Design review of a nanobody against a Rhodococcus DUF6197 family protein

The starting design was a 120-residue nanobody, modelled across a mostly helical face of a Rhodococcus DUF6197 family protein, possibly one domain of it. All structures and outcomes here were computed, and none was verified by experiment.

Target: MSTGMRLDISAVLNEAAEAIEREGWGQGEYRNPRTGCLCALGAIRVATGVDQDQERIRDYFKAVDALVKHVGDVAVWNDETDRTQAEVVAKLREAAKGCEVSL

Starting nanobody: QVQLVESGGGLVQPGGSLRLSCAASGFTLSKKLMSWVRQAPGEGFEWVSSINKDGKTADGDSAKGRFTTSRDDAKNTLYLQMSNLQPEDTGVYYCATDENWPSRWGFDSWGQGTQVTVSS

Modelled complex:
């Protein structure tokens, strides 16, 4: 991720999807410290690097907001009993496509 | 026990100003990322602004140039100064803090909110 520059939100959402595919998907926490599994919000945090550079907070919220437009409350949606990794990854990629329009 | 209590909302005319307060207890507010979030009737949550441990602020698009987030460490209180309010700013305003366990919109503690209504 670029240090000190605004991030491409579509790229952030695609990277979040890839992070889940790589690390595993989780519920109830940003990241499981034992397994590395990530919920949707945790994957976006990793993709933006906001935990290492709080100047990224705007990029984090913009990426979350893009996903909110597709699923509503992301934490509630991610943590539903019947939710699956495949659905979360697909929705992140769907939201990423939604961000590509204005160039 | 972490508690966040918002206050200062009310009815204002377009172009008016309000100052919202968020009194925090059970933790030191200046050691956390603190955010203002709002929800209009029938809408999702919108991030308004944040202030980090170092006192640096970040503003959402709707707040840019009109709202100022600050804090008073001695009173353990977060503030949102709102100016040039418009009907689109109507909603319930919450303060929230970030922890390791996600909840609504990635925040783990929220206040009960304070209503802001902008109407002529």
């Amino acid at each position: 991720m670029s240090t000190g520059m605004r991030l491409d939100i579509s790229a952030v959402l695609n990277e979040a999807a890839e992070a889940i595919e790589r690390e595993g998907w989780g519920q109830g926490e940003y990241r499981n410290p034992r397994t590395g599994c990530l919920c949707a919000l945790g994957a976006i945090r990793v993709a933006t690097g906001v935990d290492q550079d709080q100047e990224r907070i705007r990029d984090y919220f913009k990426a979350v907001d893009a996903l909110v437009k597709h699923v509503g409350d992301v934490a509630v949606w991610n943590d539903e009993t019947d939710r699956t990794q495949a659905e979360v990854v697909a929705k992140l990629r769907e939201a990423a496509k939604g961000c590509e329009v204005s160039l | 026990q972490v508690q966040l209590v918002e206050s200062g909302g009310g009815l204002v005319q377009p172009g008016g100003s309000l100052r919202l307060s968020c009194a925090a207890s059970g933790f030191t507010l200046s050691k956390k990322l603190m955010s203002w979030v709002r929800q209009a009737p029938g809408e999702g949550f919108e991030w308004v602004s944040s202030i980090n441990k170092d006192g640096k602020t970040a503003d959402g698009d709707s707040a840019k140039g009109r709202f100022t987030t600050s804090r008073d460490d001695a009173k353990n209180t977060l503030y949102l100064q709102m100016s040039n309010l418009q009907p689109e700013d109507t909603g319930v305003y919450y303060c929230a803090t970030d922890e390791n366990w996600p909840s609504r919109w990635g925040f783990d503690s929220w206040g009960q909110g304070t209503q802001v209504t902008v109407s002529s």

Numbering runs sequentially along each chain, without an antibody scheme. The binder's L33 (CDR1), W47 (framework), W105 and F107 (CDR3) covered a patch formed by target I57, R58, F61 and their neighbours. Binder K56, D61 and D98 formed salt bridges with target E55, K62 and R45, respectively. Each mutant was made from the working design, the best so far, and all mutations are in the binder.

Mutant 1 was S35D+E99T+S103E. S35 in CDR1 had grazed target F61; in CDR3, E99 had no stable contact and S103 brushed target L41 and A75. This variant was predicted to engage the target less strongly than the starting design. It had no reliable pose, but carboxylates beside hydrophobic side chains may have been costly.

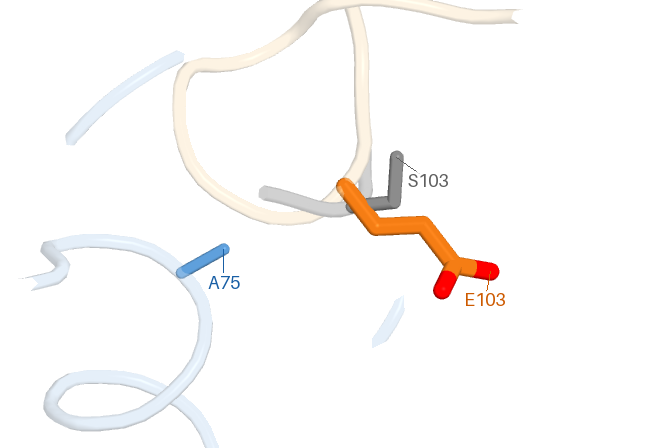
S103E near target A75, with the old side chain gray, the new one orange and target residues blue. Only one of the repeated predictions is pictured each time, with dashes for its possible hydrogen bonds; the text goes by what most predictions agree on, which may be fewer bonds.

Mutant 2 was L33Y+D98N+P102V+S103E. L33 had rested on target I57, D98 paired with target R45, and P102 and S103 made only glancing contacts. The binder bearing these mutations was expected to stick worse than the working design. Its placement was uncertain, though neutral asparagine could not have kept the salt bridge.

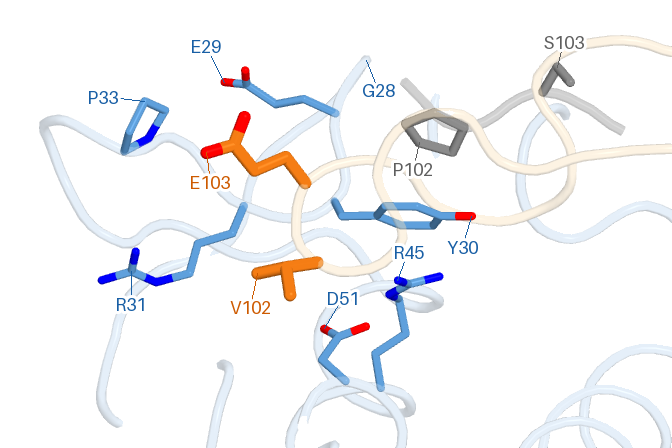
P102V+S103E, overlaid on the earlier pose, near target G28, Y30 and R45.

Mutant 3 was K56R+D98Y+N100D+P102E. K56 in CDR2 and D98 had bridged to target E55 and R45, while N100 and P102 skimmed target Y30. Predicted binding verdict: steady, so the working design stayed. In a shifted pose, R56 kept its bridge, and Y98 hydrogen-bonded to target R45 and D51 while packing on R45, V50, I57 and Y60. D100 and E102 found no lasting partner, and lost contacts at binder G106 and F107 may have offset the gains.

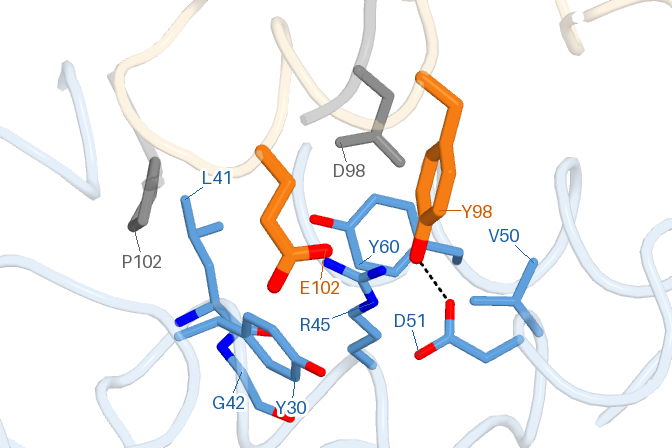
D98Y+P102E with target R45, V50, D51 and Y60.

Mutant 4 was L33V+D59A+F107L. L33 and F107 had lain against target I57 and F61, and D59 in CDR2 made a backbone hydrogen bond to target R58. The variant engaged the target less strongly in the model than the working design did. No dependable pose emerged; the smaller side chains may have left the hydrophobic patch poorly covered.

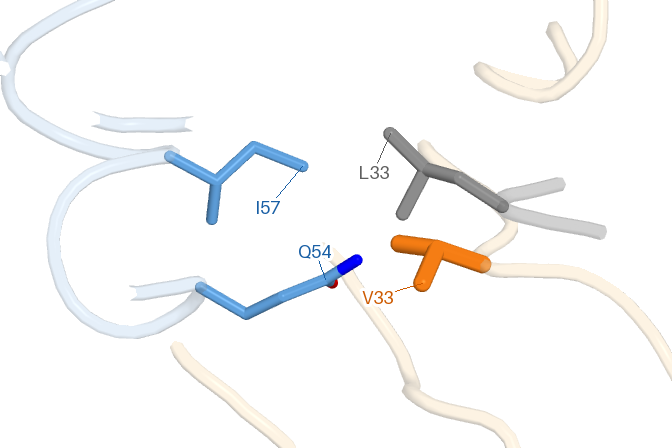
L33V beside target Q54 and I57.

Mutant 5 was E99W+N100K. E99 had lacked a regular partner, and N100 only brushed target Y30. This binder was predicted to stick about as well as the working design and was not kept. Its pose was unresolved, leaving the tie unexplained, although neither old residue had much contact to lose.

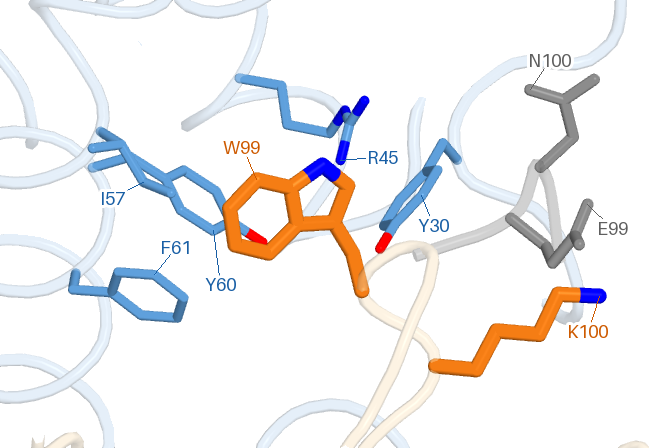
E99W+N100K, overlaid on the earlier pose, near target Y30, R45 and Y60.

Mutant 6 was N52S+D98W+W105A. N52 in CDR2 had grazed target Q54, D98 paired with target R45, and W105 covered target F61, V64, D65 and V68. Computed binding verdict: improved, making this the working design. W98 lay against target R45, V50, I57 and Y60, S52 and L33 settled on target Q54, and A105 made no stable contact. The new packing apparently outweighed losing the salt bridge and W105, though no mutation was tested alone.

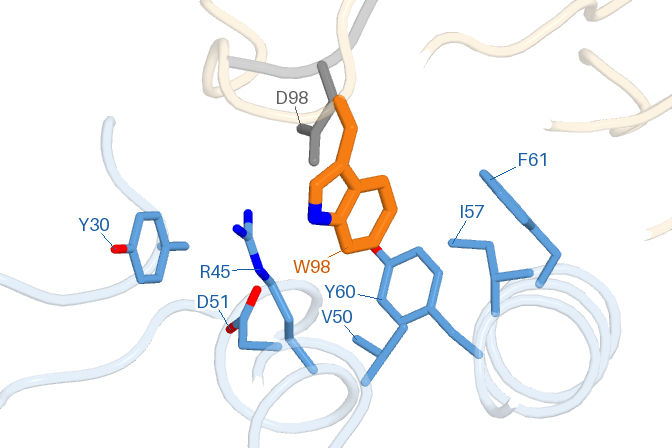
D98W among target R45, V50, I57 and Y60.

Mutant 7 was W98D+N100H+W101G+R104E, all in CDR3. W98 had occupied the site between target R45 and Y60, W101 rested on target G28 and E29, and N100 and R104 had no steady partners. The variant was predicted to engage far less strongly than the working design. It could not be placed reliably, but removing both tryptophans probably sacrificed much buried surface.

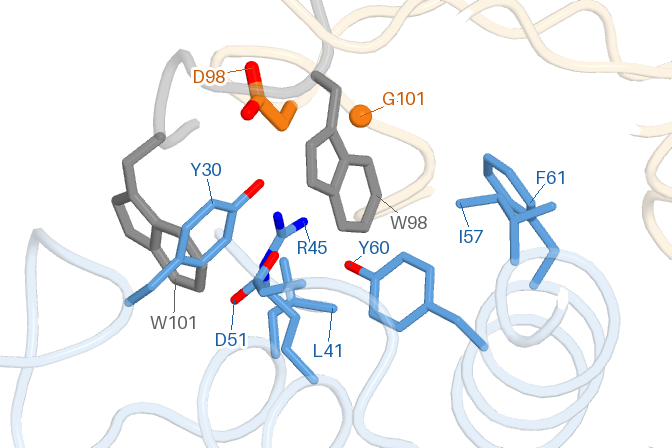
W98D+W101G with target Y30, R45, I57 and Y60.

Mutant 8 was L33D+S52I+K53R+D59G. L33 had packed against target Q54 and I57, S52 and K53 met Q54, and D59 bonded through the backbone to target R58. This binder was expected to stick far worse than the working design. No trustworthy pose resulted; charge beside target I57 and crowding at Q54 were plausible causes.

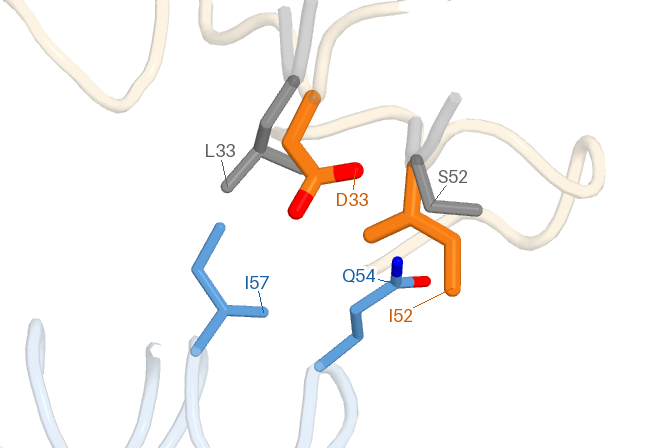
L33D+S52I beside target Q54 and I57.

Mutant 9 was L33A+S50Y+P102R+R104F. L33 and S50 (CDR2) had both contacted target I57, P102 skimmed target G28, and R104 had no stable partner. Modelled binding verdict: worsened. The pose was uncertain, but shrinking one neighbour of target I57 while enlarging another may have spoiled the fit.

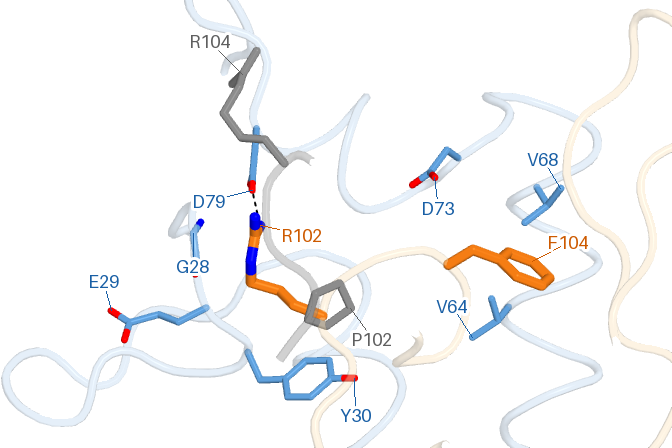
P102R+R104F near target G28, Y30, V68 and D79.

Mutant 10 was A58T+W98L. A58 in CDR2 had brushed target I57 and R58, and W98 packed against target R45, V50, I57 and Y60. The variant was predicted to engage more strongly and became the working design. T58 now packed on target I57 and R58, while L98 lay against target R45 and Y60 and made a backbone hydrogen bond to R45. Threonine may have filled a gap, and leucine may have let CDR3 seat differently: binder W101 now reached target L41 and F61.

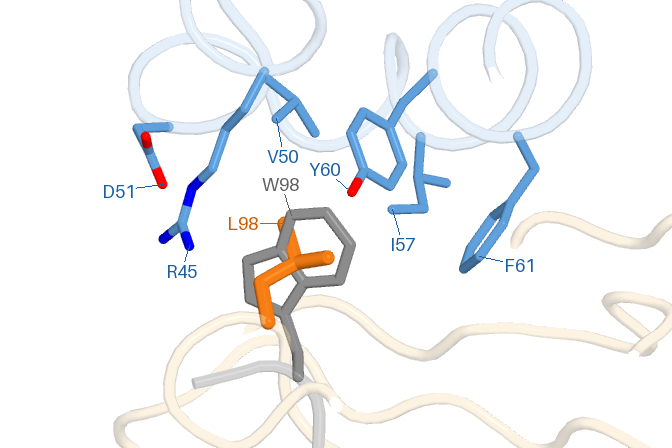
W98L among target R45, I57, Y60 and F61.

Mutant 11 was L98D+A105W, restoring two starting residues. L98 had leaned on target R45 and Y60, while A105 had no lasting contact. This binder was expected to stick worse than the working design. The pose moved, D98 kept only the backbone bond to target R45, and W105 merely grazed target L41. Tryptophan did not regain its old site, so probably could not offset the lost leucine packing.

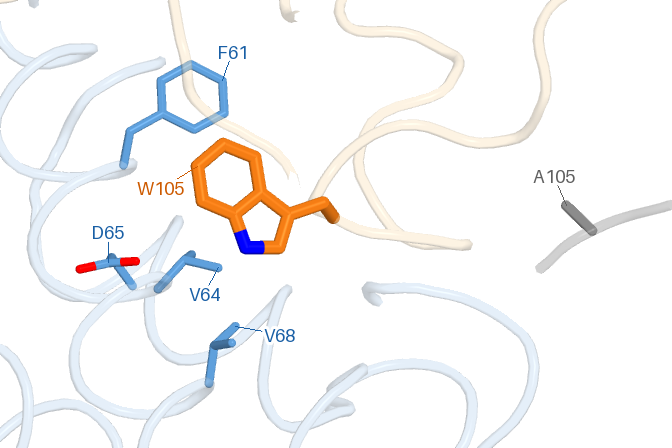
A105W, with the old binder overlaid on the new pose, near target F61, V64 and V68.

Mutant 12 was T58A+L98D+W101S. T58 had contacted target I57 and R58, L98 target R45 and Y60, and W101 target L41 and F61. Predicted binding verdict: greatly worsened. The binder shifted, A58 kept only target I57, S101 hardly made contact, and CDR2 loosened around target Q54. D98 bridged to target R45 and hydrogen-bonded to Y30, suggesting that these polar contacts could not replace the lost packing.

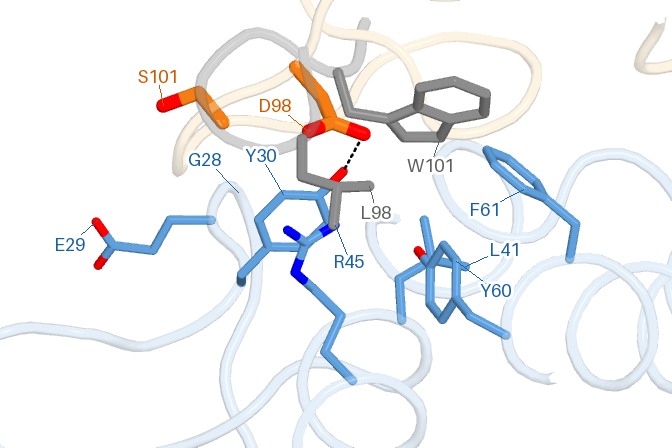
L98D+W101S with target Y30, L41, R45 and F61.

Mutant 13 was L33T+K56F+D59P. L33 had packed on target Q54 and I57, K56 bridged to target E55, and D59 bonded to target R58. In the model, this variant engaged far less strongly than the working design. The pose changed, T33 retained only target I57, and F56 and P59 had no stable contacts. Phenylalanine cannot form a salt bridge and proline lacks a backbone NH, which may explain the loss.

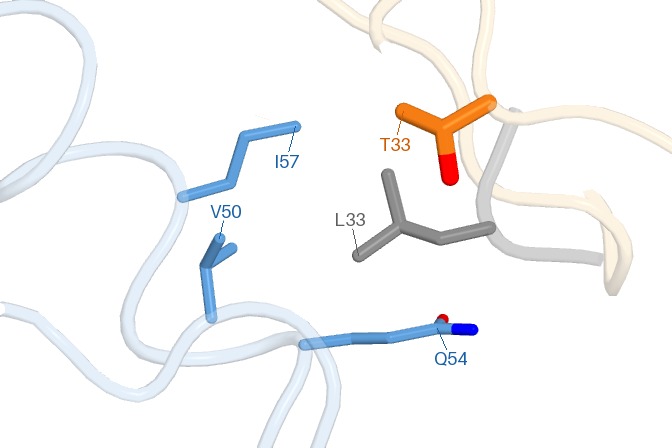
L33T beside target V50, Q54 and I57.

Mutant 14 was L33D+S35T+S52H+S103R. L33 and S52 had shared target Q54, L33 also met target I57, S35 grazed target F61, and S103 had no regular partner. This binder was predicted to stick far worse than the working design. In an altered pose, H52 kept target Q54, T35 and R103 made only light contact, and D33 disengaged. Binder S50 also left target I57, so uncovering that hydrophobic residue probably contributed.

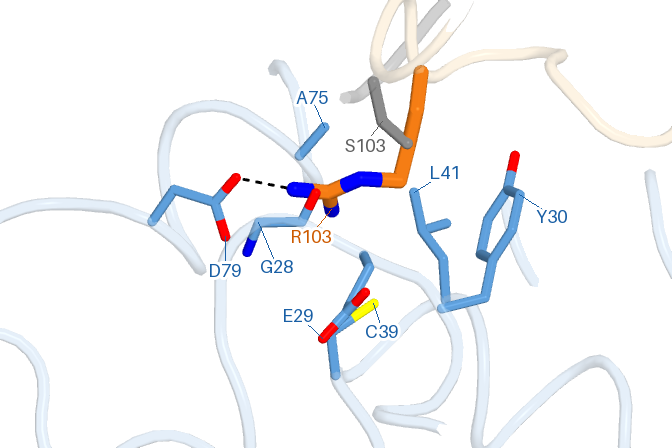
S103R near target L41, A75 and D79.

Mutant 15 was T58S+D59E+S103G+R104S. T58 had packed against target I57 and R58, D59 bonded to R58, S103 had no steady contact, and R104 by now bridged to target D79. Computed binding verdict: greatly worsened. The pose shifted and E59 kept the backbone bond, but S58, G103 and S104 only skimmed the surface. A new bridge from binder E99 to target R45 apparently did not compensate.

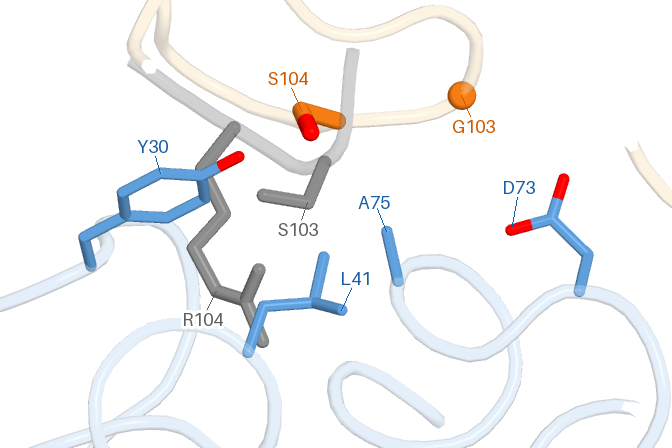
R104S+S103G, with the old binder overlaid on the new pose, near target L41, D73 and A75.

Mutant 16 was S35I+W101F+P102E+R104F. S35 had grazed target F61, W101 rested on target L41 and F61, P102 had no stable partner, and R104 paired with target D79. The variant was predicted to engage more strongly and became the working design. I35 packed on target F61, F101 on Y60, F61 and V64, and F104 on V76. E102 lay against target Y30 and L41, hydrogen-bonded to Y60 and bridged to R45, as binder E99 also did. Hydrophobic cover and charge pairing probably worked together, since P102E and R104F had appeared in mutants 3 and 9 without an overall gain.

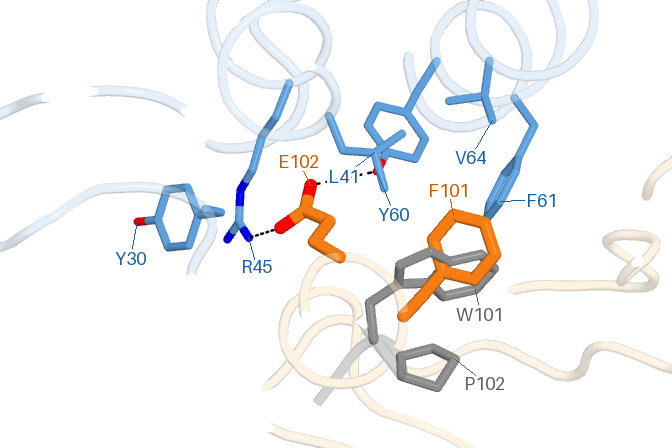
W101F+P102E with target Y30, R45, Y60, F61 and V64.

Mutant 17 was L33S+F101S+F104Q. L33 had covered target Q54 and I57, F101 target Y60, F61 and V64, and F104 target V76. This binder was expected to stick far worse than the working design. It had no credible pose, probably because polar side chains replaced hydrophobic ones across the interface.

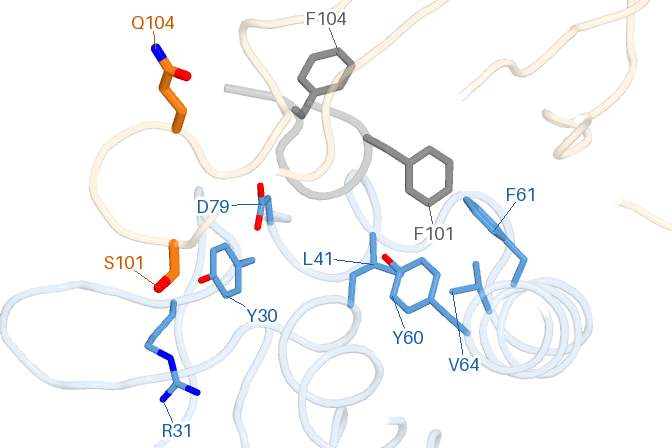
F101S+F104Q, overlaid on the earlier pose, near target Y60, F61, V64 and D79.

Mutant 18 was S50M+S52Y+E102Y. The serines had sat against target I57 and Q54, respectively, and E102 engaged target Y30, L41, R45 and Y60. Predicted binding verdict: greatly worsened. The model gave no firm placement; crowding in CDR2 and loss of the E102 salt bridge were both possible reasons.

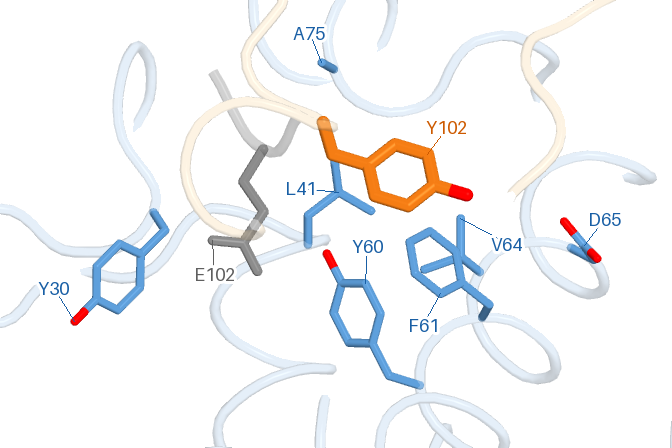
E102Y, overlaid on the earlier pose, near target Y30, L41 and Y60.

The best design was mutant 16, carrying S35I+N52S+A58T+D98L+W101F+P102E+R104F+W105A relative to the start. Its predicted binding was far better than the starting design's, with moderate confidence in the interface.

Final nanobody: QVQLVESGGGLVQPGGSLRLSCAASGFTLSKKLMIWVRQAPGEGFEWVSSISKDGKTTDGDSAKGRFTTSRDDAKNTLYLQMSNLQPEDTGVYYCATLENFESFAGFDSWGQGTQVTVSS

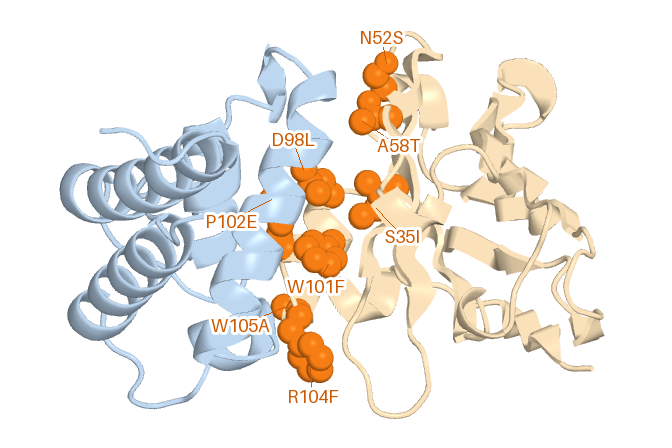
The final complex, with the target pale blue, the binder pale orange and side chains that differ from the start as orange spheres.

The predictions favored hydrophobic cover over target I57, Y60, F61 and V64, supplied by binder L33, I35, W47, L98 and F101, with F104 on target V76. Around that core, they favored glutamates at binder 99 and 102 facing target R45, a positive residue at 56 facing target E55, and D61 facing target R58. Along the target helix bearing Q54, I57 and R58, they favored small serines at binder 50 and 52, threonine at 58, and the backbone hydrogen bonds of K53 and D59.

The predictions disfavored replacing binder L33 or D59, enlarging 50 or 52, returning 98 to aspartate, and shrinking 101 to serine or glycine. Every mutant changed several residues, so these preferences were inferred from combinations.